# A Nanobody Against a DUF5666 Domain-Containing Protein

The target, a DUF5666 domain-containing protein from a marine sediment metagenome, possibly shown as a single domain: MGAIRKSVTKSITAENVFTDLIQVDKGDTGSISVSGTFVATVTLQRRLDGANWRDIESYTAQTEKDFEVGEGSEIRLGVKTGDYTSGTVEARLGI

The starting nanobody: QVQLVESGGGLVQSGDSLRLSCTASGRTSSIFGIGWYRQAPGKRRELVADILRDGSTEYADSVKGRFTISRDNTKDTVYLQMNSLKPEDTAVYYCNAVITGNLLDYWGKGTQVTVSS

Modelled complex:
Amino acid sequence: MGAIRKSVTKSITAENVFTDLIQVDKGDTGSISVSGTFVATVTLQRRLDGANWRDIESYTAQTEKDFEVGEGSEIRLGVKTGDYTSGTVEARLGI
Amino acid sequence: QVQLVESGGGLVQSGDSLRLSCTASGRTSSIFGIGWYRQAPGKRRELVADILRDGSTEYADSVKGRFTISRDNTKDTVYLQMNSLKPEDTAVYYCNAVITGNLLDYWGKGTQVTVSS
Repeated sequence: MGAIRKSVTKSITAENVFTDLIQVDKGDTGSISVSGTFVATVTLQRRLDGANWRDIESYTAQTEKDFEVGEGSEIRLGVKTGDYTSGTVEARLGI
Repeated sequence: QVQLVESGGGLVQSGDSLRLSCTASGRTSSIFGIGWYRQAPGKRRELVADILRDGSTEYADSVKGRFTISRDNTKDTVYLQMNSLKPEDTAVYYCNAVITGNLLDYWGKGTQVTVSS
């Protein structure tokens, strides 16, 4: 396991719930973890302008992946309004 | 790699309409979404609109009801129809493509839109 300098997590049992945002810089690498027993769509969102979240990728099952950052921004991981059905999503973003 | 080329900017009067185009080339099959950002002098770049591969769209509150993003039948060209333009819409408009599976972006060089009163 590599050194993770910053992470945010959330246990999600409702719609419209996200991790706290995490600020990322160009050249950062990080990881996403979606785990738990759930029926939900979990969405990675990014904000470049301090105001408008944009959907980047979505997951409907347990997911472990790394990512690479091309632009300084803020990101969060969570369940949008309308995307939660049941269970508990354990969401984590680390850089 | 992906290249994005914007066109359609120009000088118009308040209340006019303008249509911007963004044509993508290269490895376009990896694009998750195409969007428009704008940046006025001394301001942050702000999202205007985006359209995802599945056809879903989002708009900034400041342009809702006036701007429409759409994709042509080839899906390699995205349009921004800008109606009822205001001086505060003056900015360089940039096309942006986000790649699936990563937070890597491609940007166009921008096209100037100037709205005079």

The site combines charged strand residues (Arg46, Arg54, Glu57, Glu68), hydrophobic ones (Ile56, Phe67, Val69, Ile75) and a loop bearing Leu48, Asp49 and Asn52. The nanobody's framework meets that loop, CDR1 and CDR2 approach Arg54 and Ile56, and CDR3 reaches across to Glu68. Numbering is sequential along each chain, with no antibody scheme, and every substitution is in the nanobody.

The structures and effects on binding described here are a prediction model's plausible estimates, and none has been measured.

## N96Q and D105R

In CDR3, Asn96 hydrogen-bonds to target Arg54, and Asp105 forms a salt bridge with target Arg46. Changing them to glutamine and arginine is predicted to diminish binding, and the model finds no reliable pose. A positive charge facing Arg46 is a plausible cause, although the longer amide at 96 may contribute.

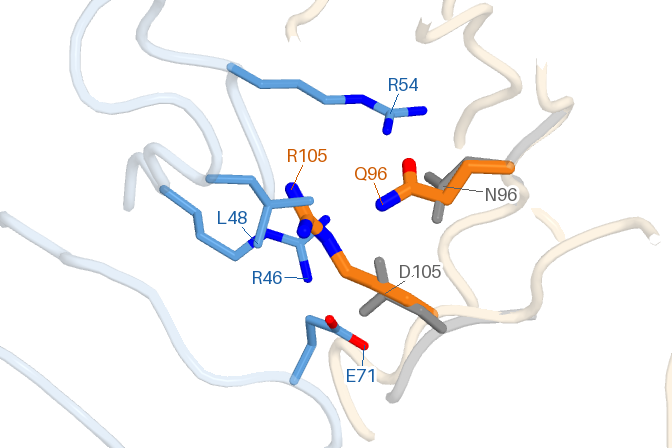
N96Q and D105R, overlaid on the earlier pose near target Arg46, Leu48, Arg54 and Glu71, with old side chains gray, new ones orange and target residues blue. Only one of the repeated predictions is pictured each time, with dashes for its possible hydrogen bonds; only those that persist from model to model count as bonds in the text.

## L52Q

Leu52 in CDR2 only grazes target Asp55. Glutamine here is predicted to be harmless but brings no gain, so the starting design remains the running best. The new side chain makes equally little contact, which suggests a peripheral position.

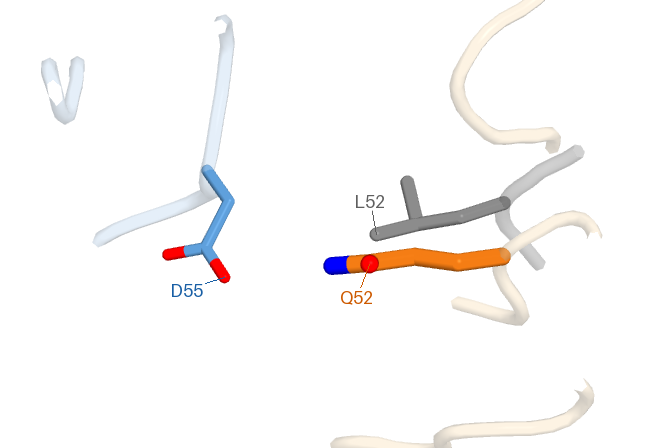
L52Q beside target Asp55.

## G35N and L104H

Gly35 in CDR1 makes faint contact with target Arg54, while Leu104 in CDR3 rests on target Glu68. With asparagine and histidine in their places, the nanobody is less likely to bind, by the model. No dependable pose emerges to show which substitution is responsible.

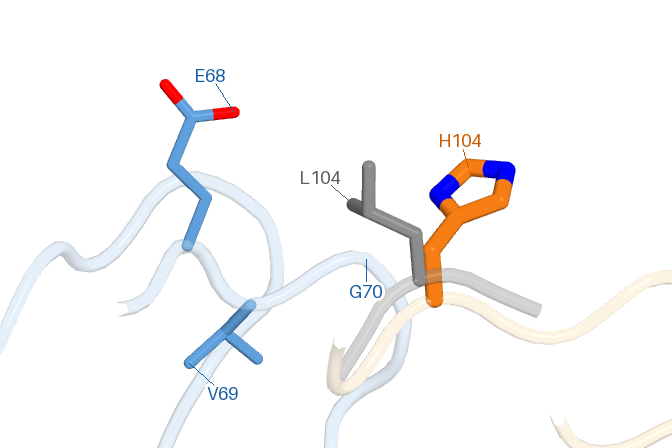
L104H near target Glu68, Val69 and Gly70.

## G35N

This variant changes only the glycine near target Arg54. It is predicted to be harmful, again leaving the pose uncertain. There may be too little room for asparagine here. G35N could thus account for the previous result, leaving the effect of His104 unknown.

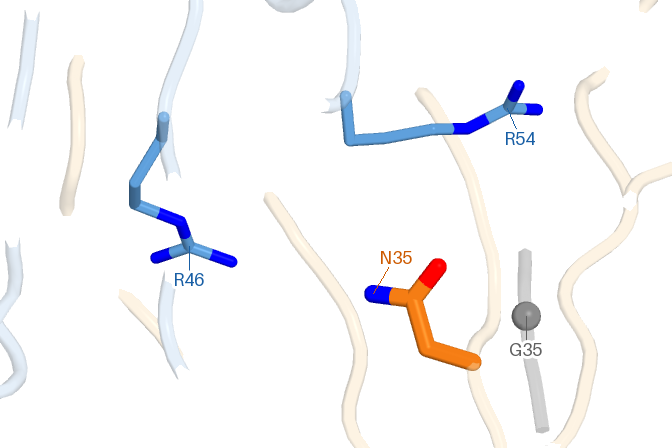
G35N near target Arg46 and Arg54.

## G33N and E58F

The backbone of Gly33 in CDR1 hydrogen-bonds to target Arg54, and Glu58 in CDR2 has no consistent partner. Substituting asparagine and phenylalanine is predicted to boost binding, and this variant becomes the running best.

Phe58 lies against target Asn52 and Arg54, while Asn33 just brushes target Asp55. The bonds from binder positions 33 and 96 to Arg54 disappear, as does binder Glu46's contact with target Asp49. Added aromatic packing may outweigh these losses, but neither substitution is tested alone.

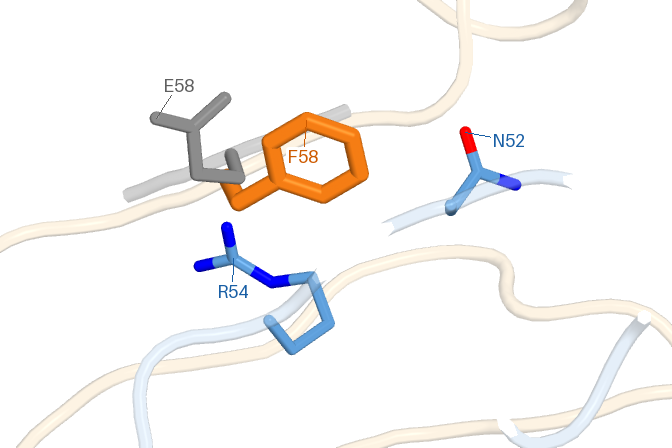
E58F beside target Asn52 and Arg54.

## F32Y

Phe32 in CDR1 leans on target Ile56. Tyrosine is predicted to leave binding about the same and is not kept. It retains Ile56 and also reaches target Glu57. Binder Asn33, Tyr37 and Asn96 gain hydrogen bonds to target Arg54 while binder Leu47 and Phe58 lose their packing on it, an exchange that apparently balances out.

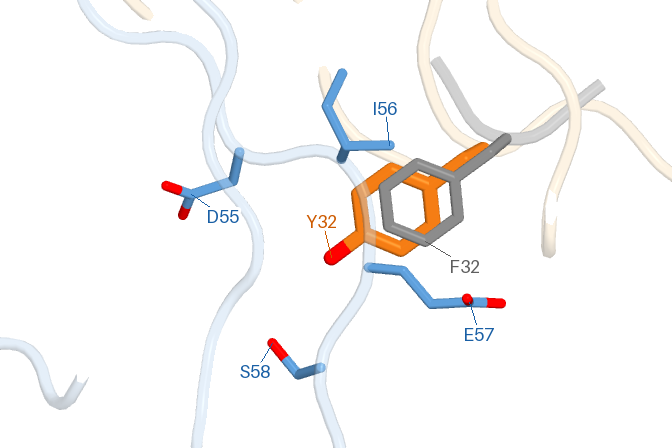
F32Y near target Asp55, Ile56, Glu57 and Ser58.

## D50Y and L103Q

Asp50 in CDR2 forms a salt bridge with target Arg54. Leu103 in CDR3 sits among target Ile56, Phe67, Val69 and Ile75, its backbone bonded to those of Glu68 and Gly70. Tyrosine and glutamine together are predicted to be roughly neutral, and the running best stands.

Gln103 keeps only a faint contact with Glu68, and binder Phe58 loses its packing. However, Tyr50 lies against Arg54 and target Asp55 and bonds to the latter's backbone, while binder Asn33 and Tyr37 bond to Arg54. These gains may offset the vacated hydrophobic patch.

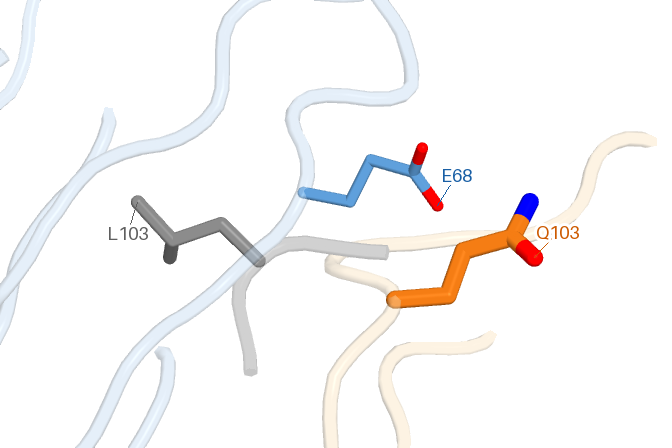
L103Q near target Glu68, with the old binder overlaid on the new pose.

## V98F

Val98 in CDR3 touches target Ile56. Phenylalanine is predicted to be helpful and enters the running best. Its ring spans Ile56 and target Arg46, probably filling space that valine cannot reach.

The loop's contacts also shift. Binder Leu103 gives up Ile56 and its backbone bond to target Glu68 but gains one to Glu71, while binder Asn102 and Leu104 engage target Gly70.

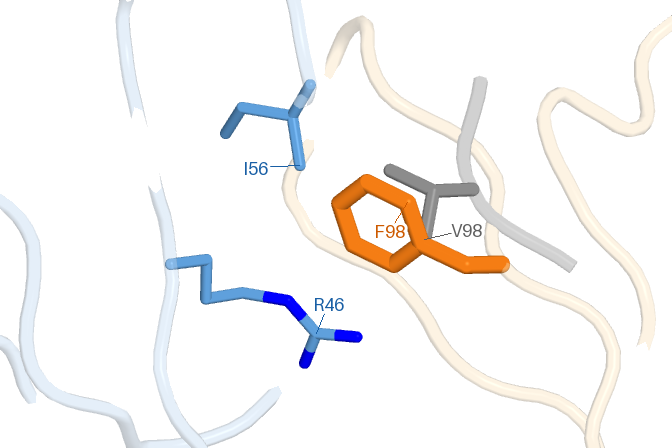
V98F beside target Arg46 and Ile56.

## F58M and F98A

Phe58 covers target Asn52 and Arg54, and Phe98 covers target Arg46 and Ile56. Replacing them with methionine and alanine is predicted to diminish binding. Met58 keeps only Arg54, Ala98 hardly reaches the target, and CDR3 loses its backbone bonds to target Gly70 and Glu71. Reduced packing probably outweighs the contacts gained elsewhere, though the two substitutions cannot be separated.

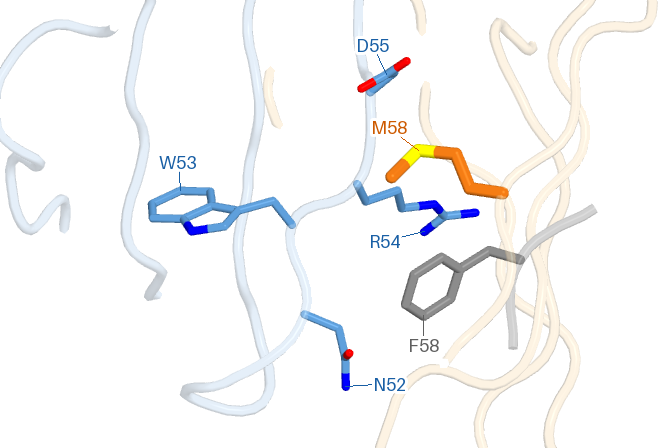
F58M near target Asn52, Trp53, Arg54 and Asp55.

## F58W and D105V

Phe58 rests on target Asn52 and Arg54. Asp105 pairs with target Arg46 but also lies against the like-charged Glu71. With tryptophan and valine, the nanobody is far less likely to bind, by the model, and has no convincing pose. Losing the salt bridge may cost more than relieving the repulsion saves, or tryptophan may be too bulky.

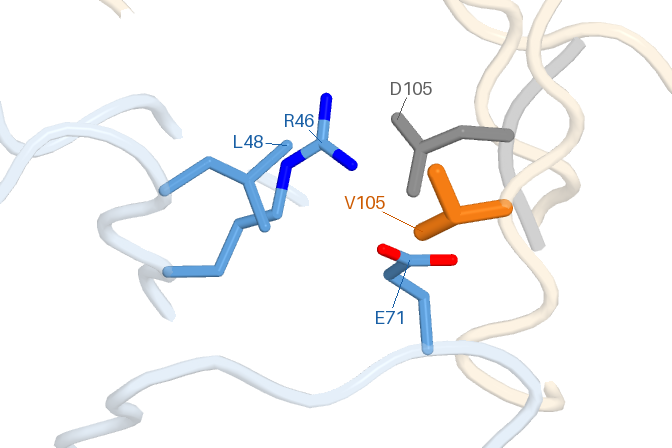
D105V near target Arg46, Leu48 and Glu71.

## N102F

In the running best, Asn102 of CDR3 makes a backbone-to-backbone hydrogen bond with target Gly70. Phenylalanine is predicted to be harmful. The bond survives, so the contacts do not explain the decline. A large ring may simply suit this part of the loop poorly.

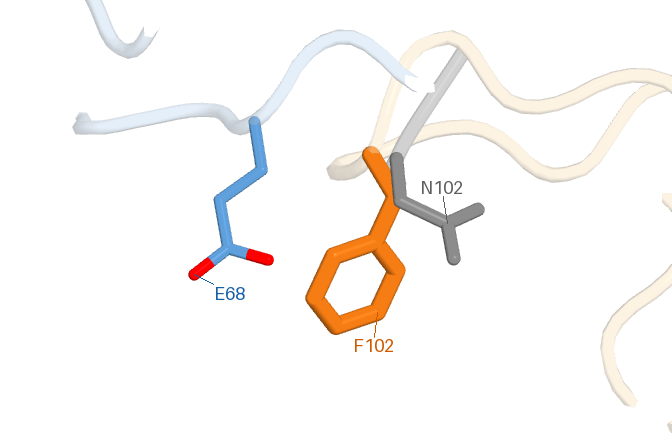
N102F near target Glu68.

## L104W

Leu104 now lies on target Gly70. Enlarging it to tryptophan is predicted to diminish binding, even though the ring spreads over target Glu68, Val69 and Gly70. Binder Leu103 regains target Ile56 and its bond to Glu68, but the loop's new backbone bonds from V98F are lost. The extra bulk may displace CDR3 more than its packing can repay.

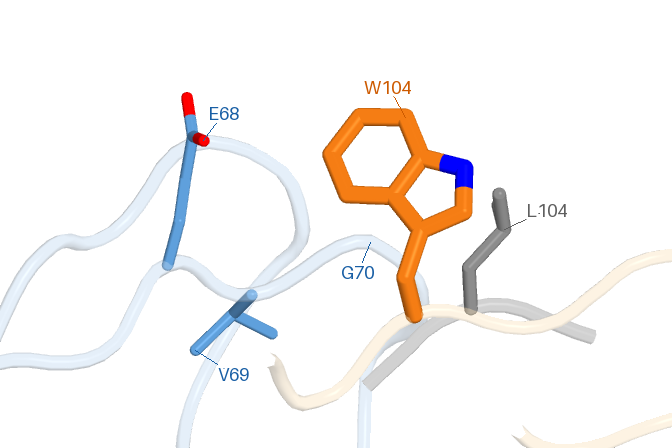
L104W beside target Glu68, Val69 and Gly70.

## F98H and L104I

Phe98 contacts target Arg46 and Ile56, and Leu104 contacts target Gly70. Histidine and isoleucine together are predicted to boost binding, and both are carried forward.

His98 keeps Ile56 and hydrogen-bonds to Arg46, as an unprotonated ring nitrogen can, while Ile104 touches the target only lightly. Binder Asn96 bonds to target Arg54 again, Gly101 to Lys65, and Asn102 to the Glu68 backbone. In exchange, Phe58 leaves Arg54, and the backbone bonds from Asn102 to Gly70 and Leu103 to Glu71 go. The new polar network is a likely benefit, but this pair alone cannot assign the credit.

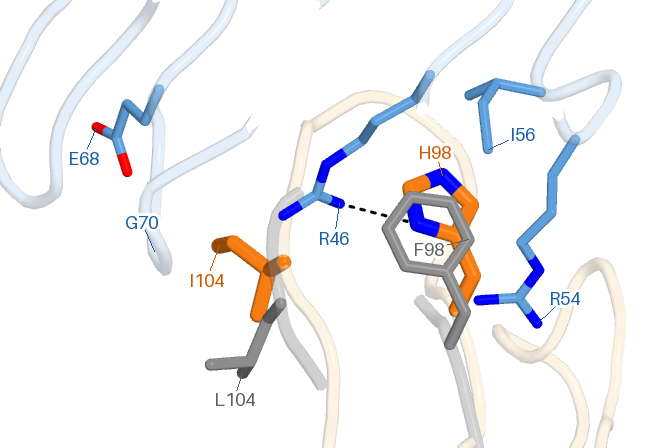
F98H and L104I near target Arg46, Arg54, Ile56, Glu68 and Gly70.

## L52Q and H98F

Leu52 still skims target Asp55, while His98 bonds to target Arg46 and touches Ile56. Glutamine and phenylalanine are predicted to be harmful together. Phe98 packs against Arg46 and Ile56 but cannot hydrogen-bond through its ring. Binder Gly101 also loses target Lys65, and Leu103 loses Arg46. Since L52Q was neutral earlier, position 98 is the likelier cause.

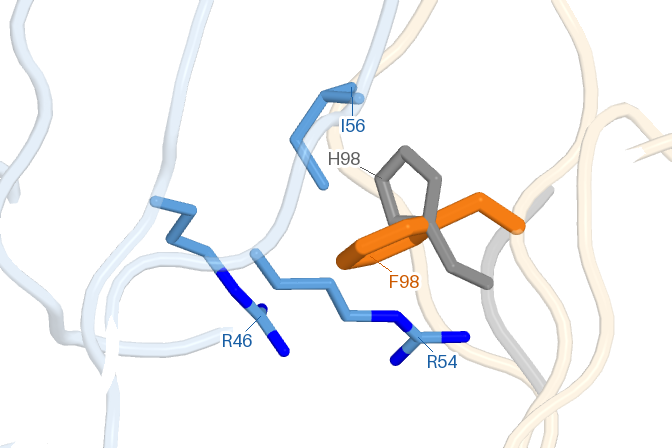
H98F near target Arg46, Arg54 and Ile56.

## N102Y

Asn102 now rests on target Glu68 and hydrogen-bonds to its backbone. Tyrosine is predicted to diminish binding sharply. It still touches Glu68, but the hydrogen bond is gone, as is the one from binder Gly101 to target Lys65. Together with N102F, this suggests that the loop sits better with a compact amide here than with an aromatic ring.

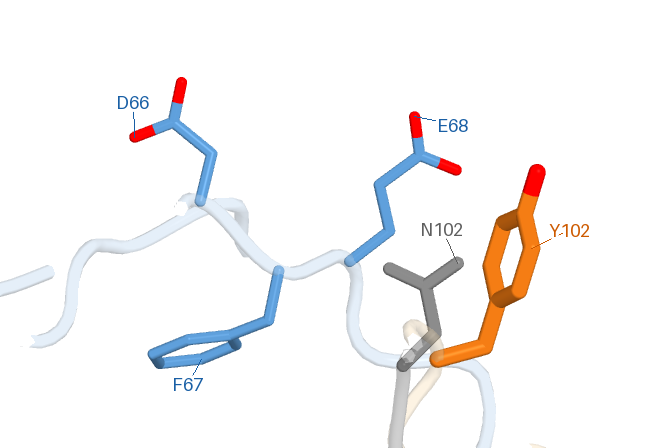
N102Y near target Asp66, Phe67 and Glu68.

## L103F and D105L

Leu103 packs against target Arg46, Phe67, Val69 and Ile75, with backbone bonds to Arg46, Glu68 and Gly70. Asp105 now forms salt bridges with both target Arg46 and Arg54. Phenylalanine and leucine are predicted to be very harmful.

Phe103 reaches further, to target Ile32, Leu44 and Ile56, and Leu105 lies on target Arg46, Leu48 and Glu71. Yet the salt bridges vanish, along with CDR3's hydrogen bonds to target Lys65, Glu68 and Gly70. Broader hydrophobic contact appears a poor substitute for these polar anchors, though either substitution could be responsible.

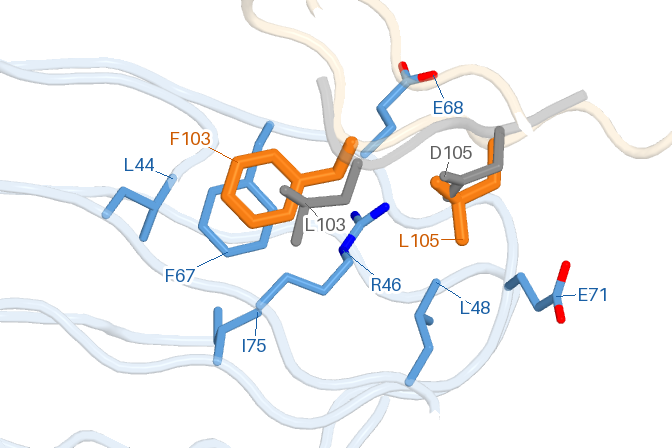
L103F and D105L among target Leu44, Arg46, Leu48, Phe67, Glu68, Glu71 and Ile75.

## F32K

Phe32 still packs against target Ile56. With lysine there, the nanobody is more likely to bind, by the model, and this variant becomes the running best. Lys32 keeps the same contact and adds none, so the gain is not explained directly. Its positive charge may suit nearby target Asp55 and Glu57, although no salt bridge appears.

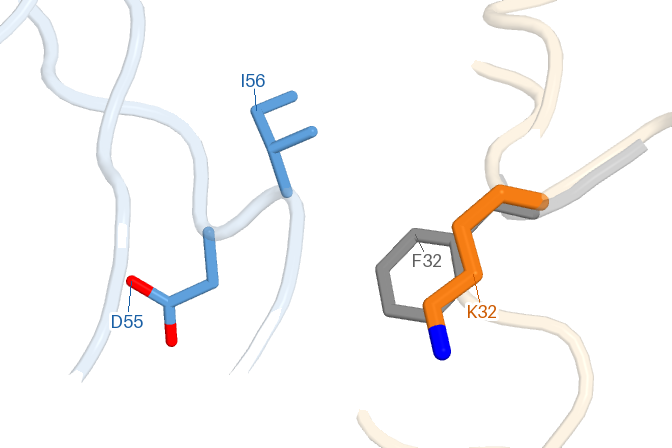
F32K near target Asp55 and Ile56.

## H98F

His98 hydrogen-bonds to target Arg46 and packs against it and Ile56. Phenylalanine, this time as the only change, is predicted to diminish binding greatly. The ring's packing remains and binder Leu103 regains Ile56, but the hydrogen bond is lost. So are the bond from Gly101 to target Lys65 and the packing of Asn102 on Glu68 and Leu103 on Arg46. Histidine itself therefore matters in this background, probably by securing Arg46 and helping to position CDR3.

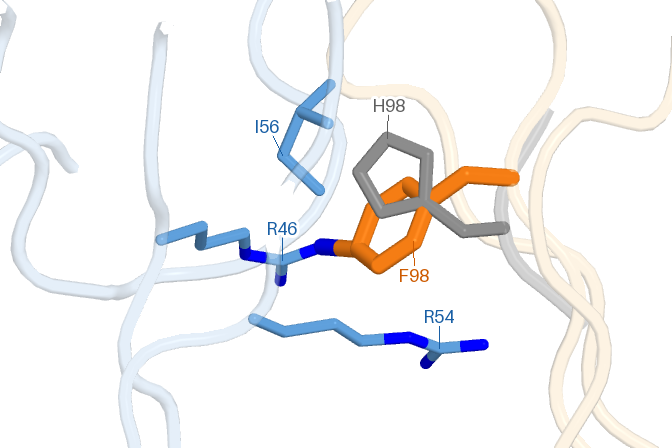
H98F beside target Arg46, Arg54 and Ile56.

## What the target asks of a binder

The best design overall carries F32K, G33N, V98H, E58F and L104I. It has a confidently modelled interface and is predicted to be far more likely to bind than the starting nanobody.

Its sequence: QVQLVESGGGLVQSGDSLRLSCTASGRTSSIKNIGWYRQAPGKRRELVADILRDGSTFYADSVKGRFTISRDNTKDTVYLQMNSLKPEDTAVYYCNAHITGNLIDYWGKGTQVTVSS

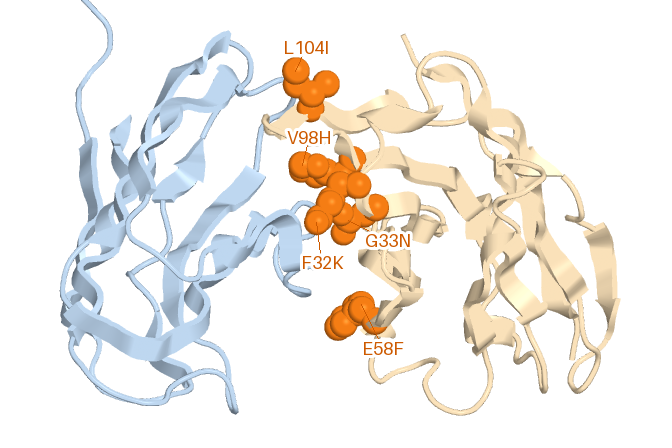
The final complex, with the target pale blue, the binder pale orange and side chains that differ from the start as orange spheres.

The predictions favor polar partners for target Arg46 and Arg54, supplied by binder Asp50, Asn96, His98 and Asp105. Position 98 has the clearest preference: a ring that covers target Ile56 and can hydrogen-bond to Arg46. An acid at 105 also looks valuable, since every variant without it fares worse, although each carries a second substitution.

Along CDR3, the model favors Asn102 at the target's Glu68 backbone and Gly101 bonded to Lys65. Leu103 fits the target's Phe67, Val69 and Ile75 patch, though its replacement is tolerated alongside D50Y. Around this core, lysine is preferred at 32, while Phe58 on target Asn52 and Asn33 at the Asp55 backbone are supported only as a pair. Framework Tyr37, Arg44 and Leu47 hold the target's Leu48 loop, and Trp107 bonds to its Glu71.

The predictions argue against asparagine in place of Gly35, aromatic rings at 102 and tryptophan at 104. Above all, they disfavor trading the hydrogen bonds and salt bridges of CDR3 for extra hydrophobic bulk.